Client: The target is a BspA family leucine-rich repeat surface protein from Campylobacterales: MGCISSKEYGKNVFHCKVFNKSLETWNVSNVTNMRGMFEVCTIFNQPLNNWNVSSVTDMVVMFEGCTAFNQPLNKWDMSKVTNIGGMFEGCASFNQPLNGWNVSEVEMMVDVFKDCINFNQPLDNWNVSRVAYMDKMFKNCIGFDQSLDKWNVSSACGTTDMFGGCTALKTLPIWYKN

The starting antibody Fv is: VH: DVQLQESGPGLVKPSQSLSLTCSVTGYSEDDNAYWNWIRQFPGNKLEWMGYITNDDHTKYNPSLKNRVSITRDTSKNQFFLKLNSVTAEDTARYYCTRGSYAQFYWGQGTLVTVSA VL: DIVMTQSQKFMSTSVGDRVSITCKASQNIRYVYAWYQQKPGQSPKLLIYSKSLTNTGVPDRFTGSGSGTDFTLTINNMKSEDLADYFCQQGLIPPLTFGAGTKLELK

In silico complex, binder last:
């Protein structure tokens, strides 16, 4: 089990349980694909908020399985990102504000916060009108109790099991059909 | 039920552009519909070409190297495929489809042959 | 691009058999996949989509299973009308990609 890094920062760049080195000074301004970059980096918890991610289009499973990760990302320019499927799946410690993210170009949000047991941040400002899939997006987010009633969710959007295990959520969003 | 019907020329000469129309009926107005073109080569291999949404957002398969464009005419419930600089390798049955990423509903398909 | 591999191009079967058609993705696609049936001279028809949901009007004998990289379409109690090509498709990450197909034929 070795740590792997790549100057291109493609999928699975730091795919190892022991990786926890500071990357704050890295220049990622030309990176377009951050898929799997920290996937299963279970102890990783280094600051990334100063990264220029404005060229990124794909953050699929970027922090999947990062059980220790809990750093602010609120400065990230998400305006070109189209896919965040599973981005924080299994980030059991994660609870940082994301309501300021521009997600208007995102088309895929399956599993984004699945198993994020500490996550409880408002997301009501997110423009999700272009999202095609939200299945399991908040599954097992046991502390999540924020209203999503403002979301404009397409009638064609997949929402299966979106709130399964959300035991703190008092009422389901008014647009939710499952 | 939504119905999709492809139309256009069945024969195109090499180096020309292929142009197809998909006519949509039974469509219920929905702000986030995806309209795709998918082609099937001789030998049955399927290739997703790209989509356009109801708000004119497009995404294309990079394998087509910017030869493809998809446009729509909302007043006629139609969307269109244009494929530039065709070769014999573009001979295929072309389908228009409705659906999100892993949920496609297909038209009848139209055969396009590219030959001199 | 994510490669979808259907390792068996042809499968021989008999009416009444339980048939399993497999598909392997080159990367984890979670549960965002579909299976299509295509009979000779017809367009593909959606059978199974995401999380093994069965499309409306598809007989109960068709089931999908799998998550991640390994997916199976199962036909219980195969009927002569099920003789067709079957294609898997991933929908998680563009470009959206299809398997090469498995043709189901009689022994």
């Amino acid at each position: 089990m070795g740590c792997i890094s790549s100057k291109e920062y493609g999928k699975n760049v730091f795919h190892c349980k022991v990786f926890n080195k500071s990357l704050e000074t890295w220049n990622v301004s030309n990176v377009t694909n951050m898929r799997g970059m920290f996937e299963v980096c279970t102890i990783f918890n280094q600051p990334l908020n100063n990264w220029n991610v404005s060229s990124v289009t794909d953050m699929v499973v970027m922090f999947e399985g990062c059980t220790a990760f809990n750093q602010p990302l609120n400065k990230w320019d998400m305006s070109k990102v189209t896919n965040i499927g599973g981005m924080f799946e299994g980030c059991a410690s994660f609870n940082q504000p994301l309501n300021g993210w521009n997600v208007s170009e995102v088309e895929m949000m399956v599993d984004v916060f699945k198993d994020c047991i500490n996550f409880n941040q408002p997301l009501d400002n997110w423009n999700v009108s272009r999202v095609a899939y939200m299945d399991k997006m908040f599954k097992n987010c046991i502390g999540f109790d924020q209203s999503l009633d403002k979301w404009n969710v397409s009638s064609a959007c997949g929402t299966t099991d979106m709130f399964g295990g959300c035991t703190a959520l008092k009422t389901l969003p008014i647009w939710y059909k499952n | 039920d939504v119905q999709l019907q492809e139309s256009g020329p069945g024969l195109v000469k090499p180096s020309q552009s292929l142009s197809l129309t998909c006519s949509v009926t039974g469509y219920s107005e929905d702000d986030n519909a995806y309209w795709n073109w998918i082609r099937q080569f001789p030998g049955n291999k399927l290739e997703w070409m790209g989509y356009i949404t109801n708000d004119d957002h497009t995404k294309y398969n990079p394998s087509l190297k910017n030869r493809v464009s998809i446009t729509r005419d909302t007043s006629k419930n139609q969307f269109f495929l244009k494929l530039n600089s065709v070769t014999a390798e573009d001979t295929a049955r072309y389908y228009c489809t409705r659906g999100s990423y892993a949920q496609f509903y297909w038209g009848q398909g139209t055969l396009v042959t590219v030959s001199a | 691009d994510i490669v979808m591999t259907q390792s068996q191009k042809f499968m021989s079967t008999s009416v009444g058999d339980r048939v399993s058609i497999t598909c392997k993705a080159s990367q984890n696609i979670r549960y965002v996949y579909a299976w299509y049936q295509q009979k000779p001279g017809q367009s593909p028809k959606l059978l199974i989509y995401s999380k093994s949901l069965t499309n409306t009007g598809v007989p109960d004998r068709f089931t999908g299973s799998g998550s991640g990289t390994d997916f199976t379409l199962t036909i219980n109690n195969m009927k002569s009308e099920d003789l067709a090509d079957y294609f898997c498709q991933q929908g998680l990450i563009p470009p959206l990609t299809f398997g090469a197909g498995t043709k189901l034929e009689l022994k």

Consultant: Every structure here, and every verdict on whether a mutation strengthens, weakens or preserves binding, is computed rather than measured.

Client: With heavy-chain Ser100Glu, numbering sequentially along each chain, is binding tightened or loosened?

Consultant: Greatly loosened, by the look of the prediction. Ser100, in CDR-H3, only grazes target Ala132 and Tyr133. With glutamate there is no reliable bound structure, so I can only infer that the larger, charged side chain fits poorly.

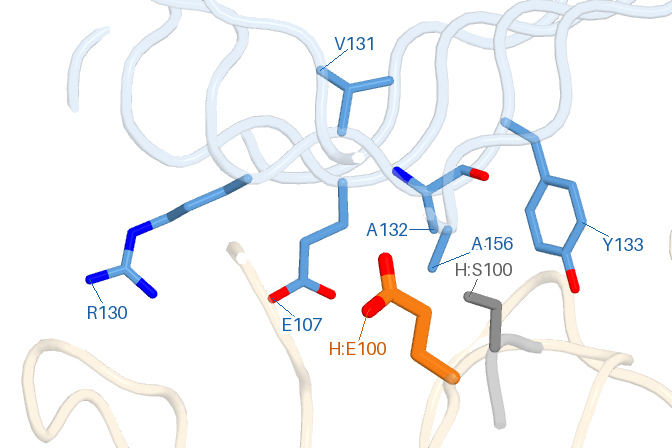
Heavy-chain Ser100Glu near target Ala132 and Tyr133, with the old side chain gray, the new one orange and target residues blue. Only one of the repeated predictions is pictured each time, with dashes for its possible hydrogen bonds; a bond that most other predictions lack is treated as absent in the text.

Client: Tell me whether the light-chain Pro94Leu variant gains or loses affinity.

Consultant: It loses much of its predicted affinity. Pro94, in CDR-L3, just brushes target Asn83, and the variant cannot be placed confidently. So light a contact doesn't explain the loss.

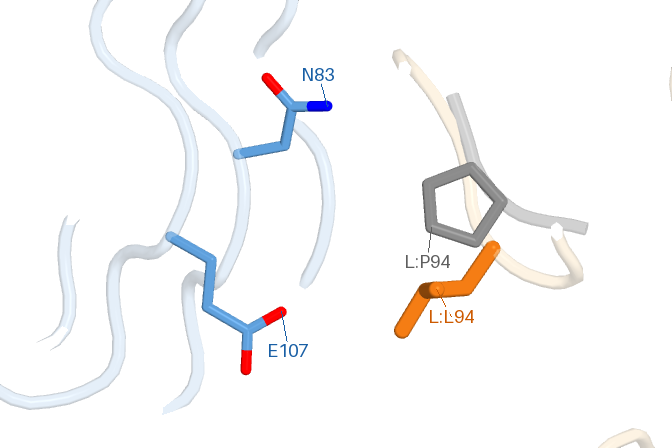
Light-chain Pro94Leu beside target Asn83 and Glu107.

Client: How would you characterise the impact of heavy-chain Ser100Tyr plus light-chain Leu53Phe on the bound state?

Consultant: The modelled bound state is strongly destabilised, with no dependable arrangement. Ser100 skims target Ala132 and Tyr133, while Leu53, in CDR-L2, skims target Thr160. Either new ring might crowd its surroundings. The starting sequence remains the working design.

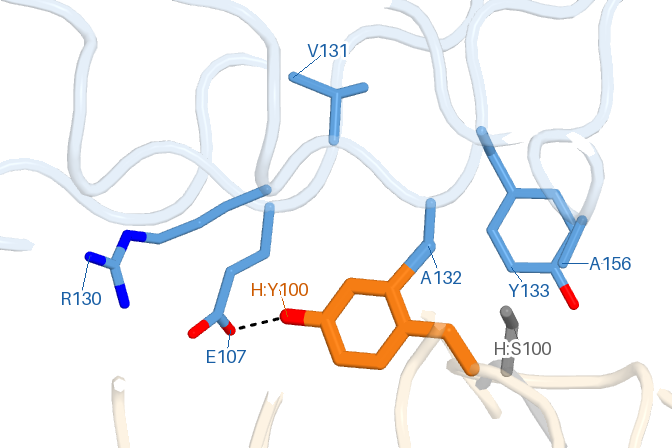
Heavy-chain Ser100Tyr near target Ala132 and Tyr133.

Client: Real talk, is heavy-chain Tyr101His with light-chain Leu92Phe and Pro94Leu bad news for binding?

Consultant: No, good news: predicted binding rises, and this becomes the working design. In CDR-H3, His101 keeps tyrosine's hydrogen bond to target Glu107 and still rests against Met108, Ala132 and Tyr133. In CDR-L3, Phe92 keeps leucine's backbone hydrogen bond to target Asn83 and its contact with Met108, and adds Val60, Gly85 and Val110, a nonpolar patch that plausibly suits a broad ring.

Light-chain Val32 also gains target Met108 and Tyr133, although heavy-chain His57 and Lys59 lose their bonds to target Glu107. Light-chain Leu94, harmful alone, merely grazes that glutamate, so its effect seems to depend on context. No single mutation can take the credit.

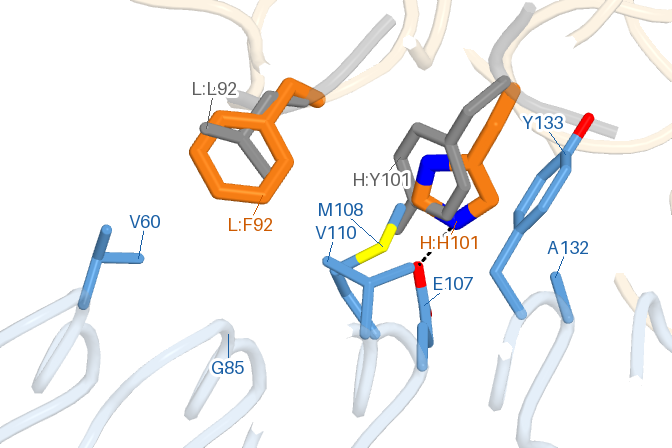
Heavy-chain Tyr101His and light-chain Leu92Phe among target Val60, Glu107, Met108 and Tyr133.

Client: With light-chain Ser50Tyr, is binding tightened or loosened?

Consultant: Sharply loosened, the prediction says. Ser50, in CDR-L2, sits just within reach of target Tyr133. The variant has no trustworthy placement, perhaps because another ring lacks room there.

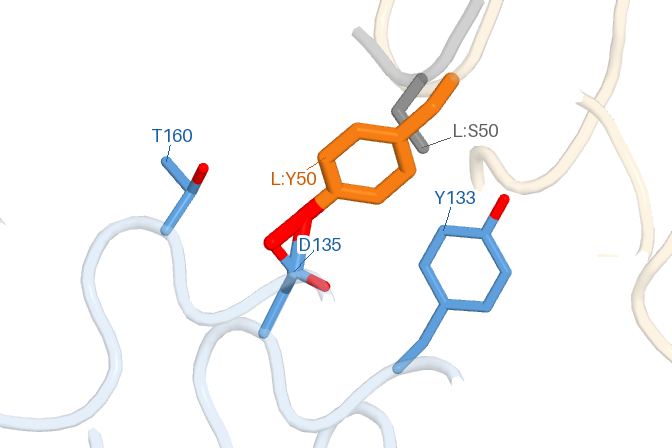
Light-chain Ser50Tyr near target Tyr133, Asp135 and Thr160.

Client: Does the variant with heavy-chain Tyr34Asn and Thr53Asp and light-chain Tyr31Arg gain or lose affinity?

Consultant: It loses heavily in predicted affinity, and no convincing complex emerges. Tyr34 hydrogen-bonds to the backbone of target Arg130, while Thr53 has no steady contact. Tyr31 lies against target Val110, Asp135 and Lys136, bonding to Asp111 and the Asp135 backbone. Arginine might be repelled by that lysine, but the mutations can't be separated.

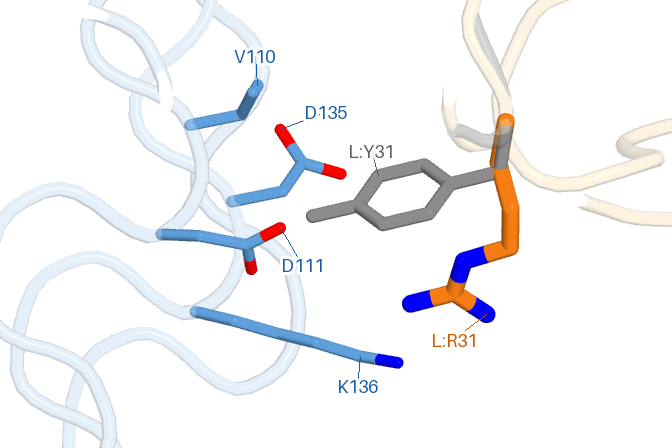
Light-chain Tyr31Arg, laid onto the earlier design's pose, near target Asp111, Asp135 and Lys136.

Client: What do heavy-chain Tyr51Arg and Asp55Tyr, with light-chain Ile93Arg, do to the bound state?

Consultant: It is predicted to be severely destabilised, with its geometry left uncertain. In the working design's CDR-H2, Tyr51 hydrogen-bonds to target Glu107 and Asp55 forms a salt bridge with target Arg130. Light-chain Ile93 leans on target Arg35. Removing a charge pair and setting arginine beside arginine could both contribute.

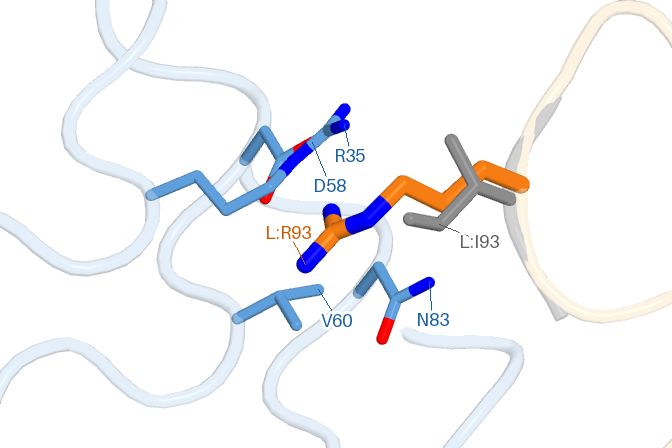
Light-chain Ile93Arg, laid onto the earlier design's pose, near target Arg35, Asp58 and Val60.

Client: Frankly, is heavy-chain Tyr34Arg bad news for binding?

Consultant: No, it's neutral news: predicted binding is about the same, and the working design keeps tyrosine. Arginine preserves this CDR-H1 position's hydrogen bond to the target Arg130 backbone and adds packing and a salt bridge with target Glu107. The cost of stripping water from those charges may cancel the gain.

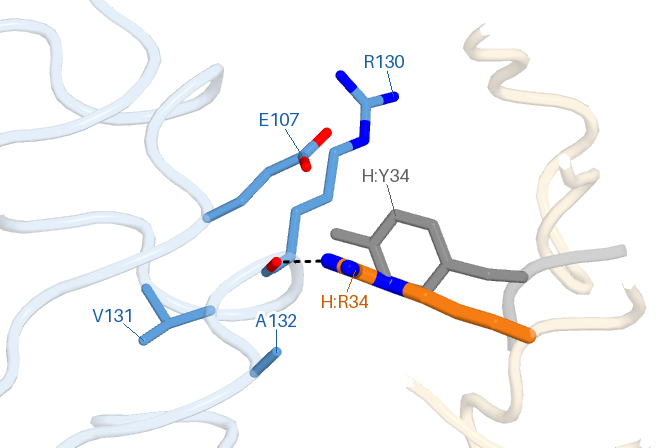
Heavy-chain Tyr34Arg beside target Glu107 and Arg130.

Client: With light-chain Val32Ser and Phe92Ile, is binding tightened or loosened?

Consultant: Loosened a great deal, as modelled, with no credible bound arrangement. Val32 covers target Met108, Val110 and Tyr133, adjoining the patch under light-chain Phe92. A polar serine and a smaller, branched isoleucine probably cover that greasy surface less well.

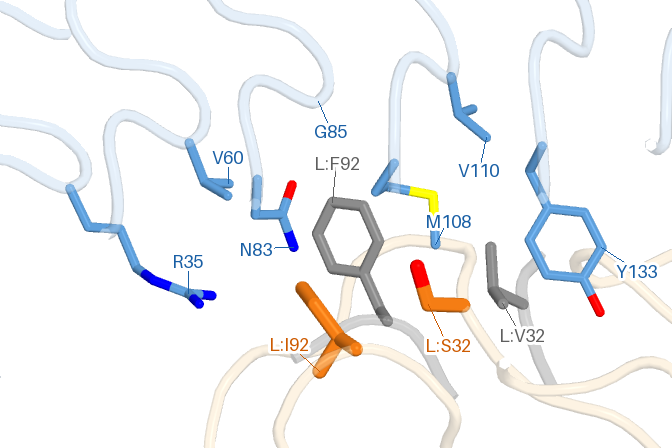
Light-chain Phe92Ile and Val32Ser near target Val60, Met108, Val110 and Tyr133.

Client: Tell me whether combining heavy-chain Asp31Tyr, Tyr34Leu and Asp55Ser gains or loses affinity.

Consultant: It loses predicted affinity. Asp31's hydrogen bond to target Ser155 goes, as does Tyr34's to the target Arg130 backbone, and neither replacement makes a lasting contact. Ser55 only brushes that arginine, where aspartate forms a salt bridge. Heavy-chain Ser100 gains a hold on target Tyr133, but heavy-chain His101 slips off target Met108 and Ala132. The missing polar bonds are a likely cause.

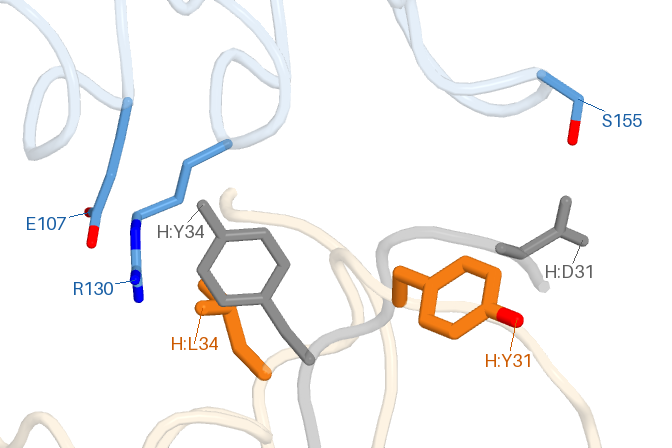
Heavy-chain Tyr34Leu and Asp31Tyr with target Glu107, Arg130 and Ser155.

Client: How would you characterise the impact of heavy-chain Lys59Arg on the bound state?

Consultant: The computed bound state is stabilised, and the mutation joins the working design. Lys59, in CDR-H2, hardly reaches target Thr82 and Glu107. Arginine settles against target Thr82, forms salt bridges with Glu105 and Glu107, and hydrogen-bonds to the Glu105 backbone. Its broad charged tip seems better able to span neighbouring acids, outweighing the loss of heavy-chain His101's contact with target Met108.

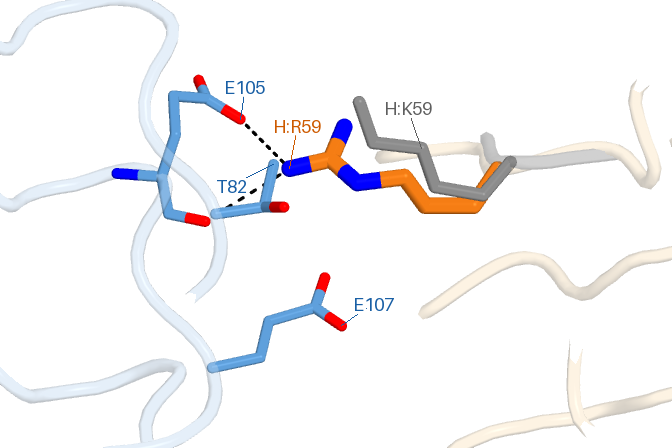
Heavy-chain Lys59Arg beside target Thr82, Glu105 and Glu107.

Client: Real talk, are light-chain Arg30Met, Val32Lys and Gly91Ser bad news?

Consultant: Yes, predicted binding suffers badly, and the variant has no reliable placement. Arg30, in CDR-L1, pairs with target Glu64, Glu89 and Asp111, which uncharged methionine cannot do. Lysine brings a charge to where Val32 meets target Met108 and Tyr133, and serine adds bulk where Gly91 grazes that same methionine. Any of these could hurt.

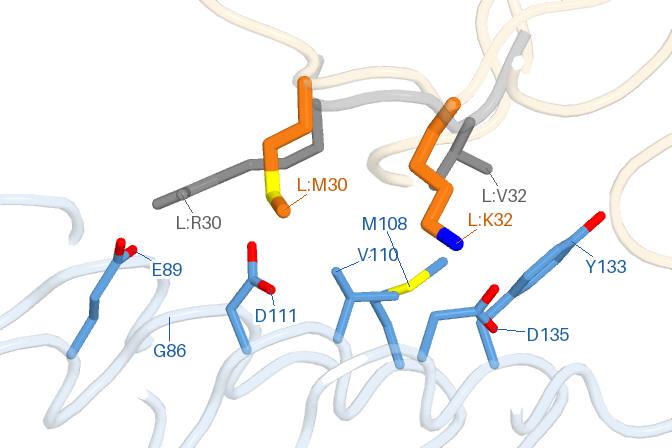
Light-chain Arg30Met and Val32Lys, laid onto the earlier design's pose, near target Glu89, Met108, Asp111 and Tyr133.

Client: With heavy-chain Tyr34Lys and Asp55Trp, is binding tightened or loosened?

Consultant: Loosened, going by the prediction. Lys34 trades the bond to the target Arg130 backbone for a salt bridge with Glu107. Trp55 lies against target Arg130 without aspartate's charge pairing. Heavy-chain Arg59 also loses target Glu105, though heavy-chain His101 regains target Met108. The new contacts apparently don't repay the old ones.

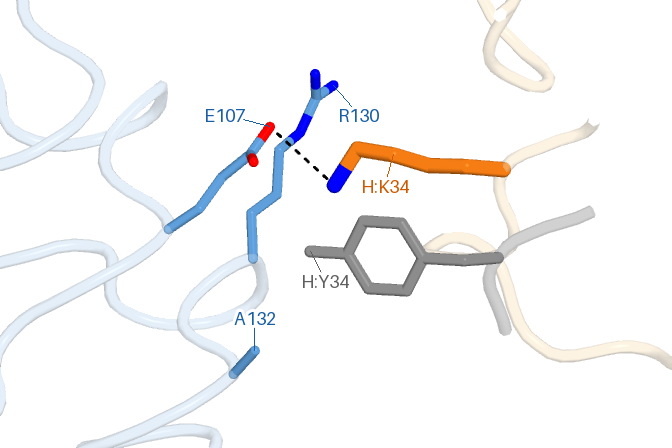
Heavy-chain Tyr34Lys near target Glu107, Arg130 and Ala132.

Client: Does the variant with light-chain Arg30Asn and Phe92Gly gain or lose affinity?

Consultant: It is expected to lose a great deal, and no dependable complex emerges. Asparagine lacks arginine's reach and charge for the target's acidic cluster, while glycine removes the ring covering target Val60, Gly85, Met108 and Val110. Which matters more is unresolved.

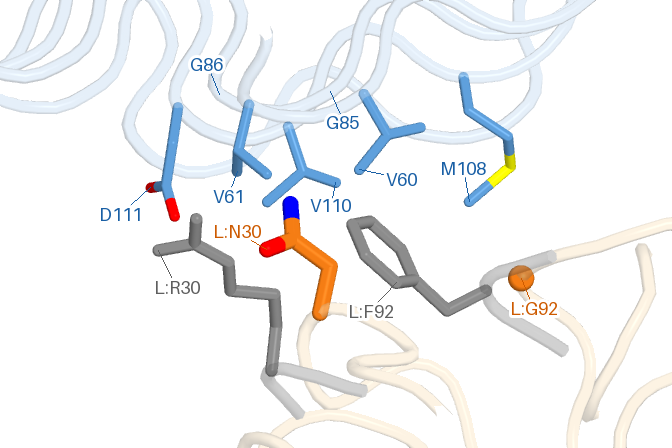
Light-chain Arg30Asn and Phe92Gly near target Val60, Met108, Val110 and Asp111.

Client: How do heavy-chain Tyr34Arg and light-chain Tyr31Glu together affect the bound state?

Consultant: The modelled bound state is stabilised, and both enter the working design. Arg34 keeps the bond to the target Arg130 backbone. Glu31 gives up tyrosine's contacts with target Val110, Asp111 and Asp135 and forms a salt bridge with Lys136. Target Tyr133 also gains hydrogen bonds from heavy-chain Gln103 and the heavy-chain Ala102 backbone, plus contact with light-chain Tyr49. The neutral result for Tyr34Arg alone points towards the glutamate, though that comparison involves an earlier working design.

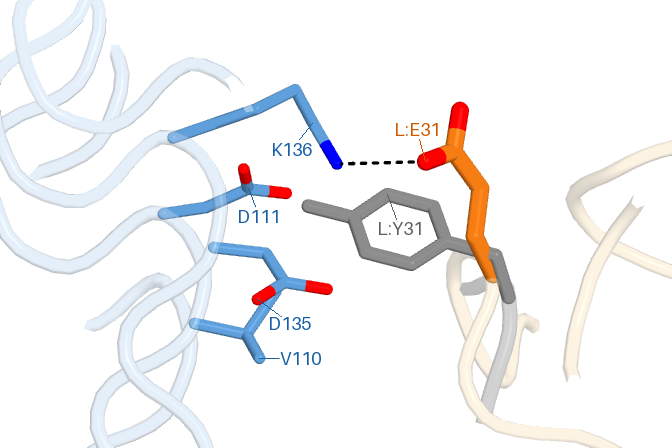
Light-chain Tyr31Glu beside target Asp111, Asp135 and Lys136.

Client: Plainly, is light-chain Ile93Met bad news for binding?

Consultant: Yes, predicted binding suffers, so isoleucine stays. Methionine keeps the contact with target Arg35 and adds Val60, but the heavy-chain Ala102 backbone loses its bond to target Tyr133. The local contacts don't explain the drop, though that distant loss might.

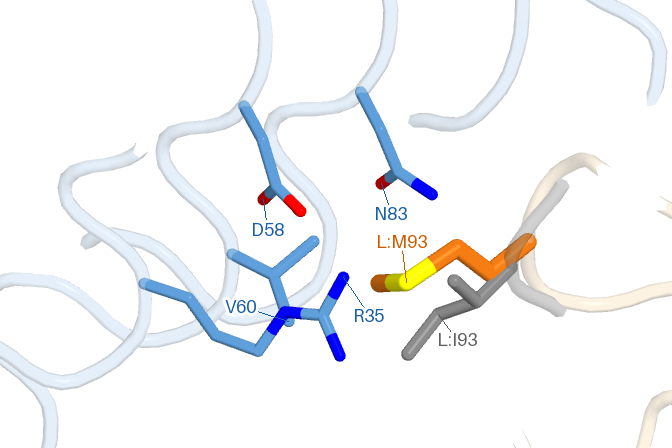
Light-chain Ile93Met near target Arg35 and Val60.

Client: Which design comes out best overall?

Consultant: The one carrying heavy-chain Tyr34Arg, Lys59Arg and Tyr101His with light-chain Tyr31Glu, Leu92Phe and Pro94Leu. It is predicted to bind far better than the start, with a confidently modelled interface: VH: DVQLQESGPGLVKPSQSLSLTCSVTGYSEDDNARWNWIRQFPGNKLEWMGYITNDDHTRYNPSLKNRVSITRDTSKNQFFLKLNSVTAEDTARYYCTRGSHAQFYWGQGTLVTVSA VL: DIVMTQSQKFMSTSVGDRVSITCKASQNIREVYAWYQQKPGQSPKLLIYSKSLTNTGVPDRFTGSGSGTDFTLTINNMKSEDLADYFCQQGFILPLTFGAGTKLELK

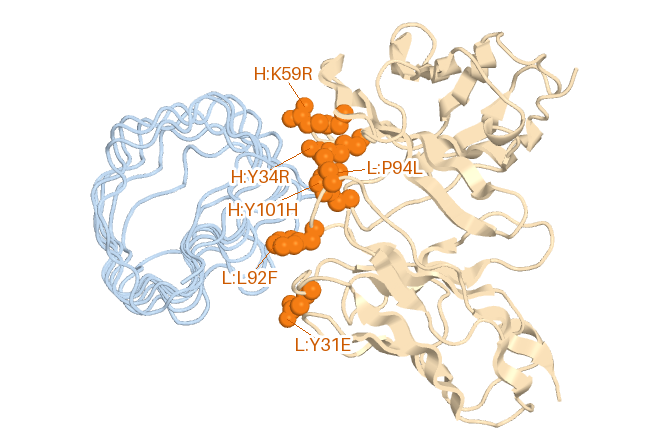
The whole final complex, target pale blue and binder pale orange, with side chains that differ from the start as orange spheres.

Client: So what does this target want from a binder?

Consultant: The predictions favor nonpolar cover around target Met108, with matched charges nearby. Light-chain Phe92 and Val32 supply the cover. Arginines suit the acidic patches: light-chain Arg30 for target Glu64, Glu89 and Asp111, and heavy-chain Arg59 for target Glu105 and Glu107. Acids suit the basic residues: heavy-chain Asp55 for target Arg130, and light-chain Glu31 for target Lys136.

They also favor hydrogen bonds from heavy-chain Tyr51 and His101 to target Glu107, from CDR-H3 to target Tyr133, and from tyrosine or arginine at heavy-chain 34 to the target Arg130 backbone.

They argue against bulky replacements for heavy-chain Ser100 or light-chain Ser50, and against methionine at light-chain 93. Shrinking the nonpolar cover or removing the charge of light-chain Arg30 or heavy-chain Asp55 also looks unwise, although that evidence comes only from combined mutations.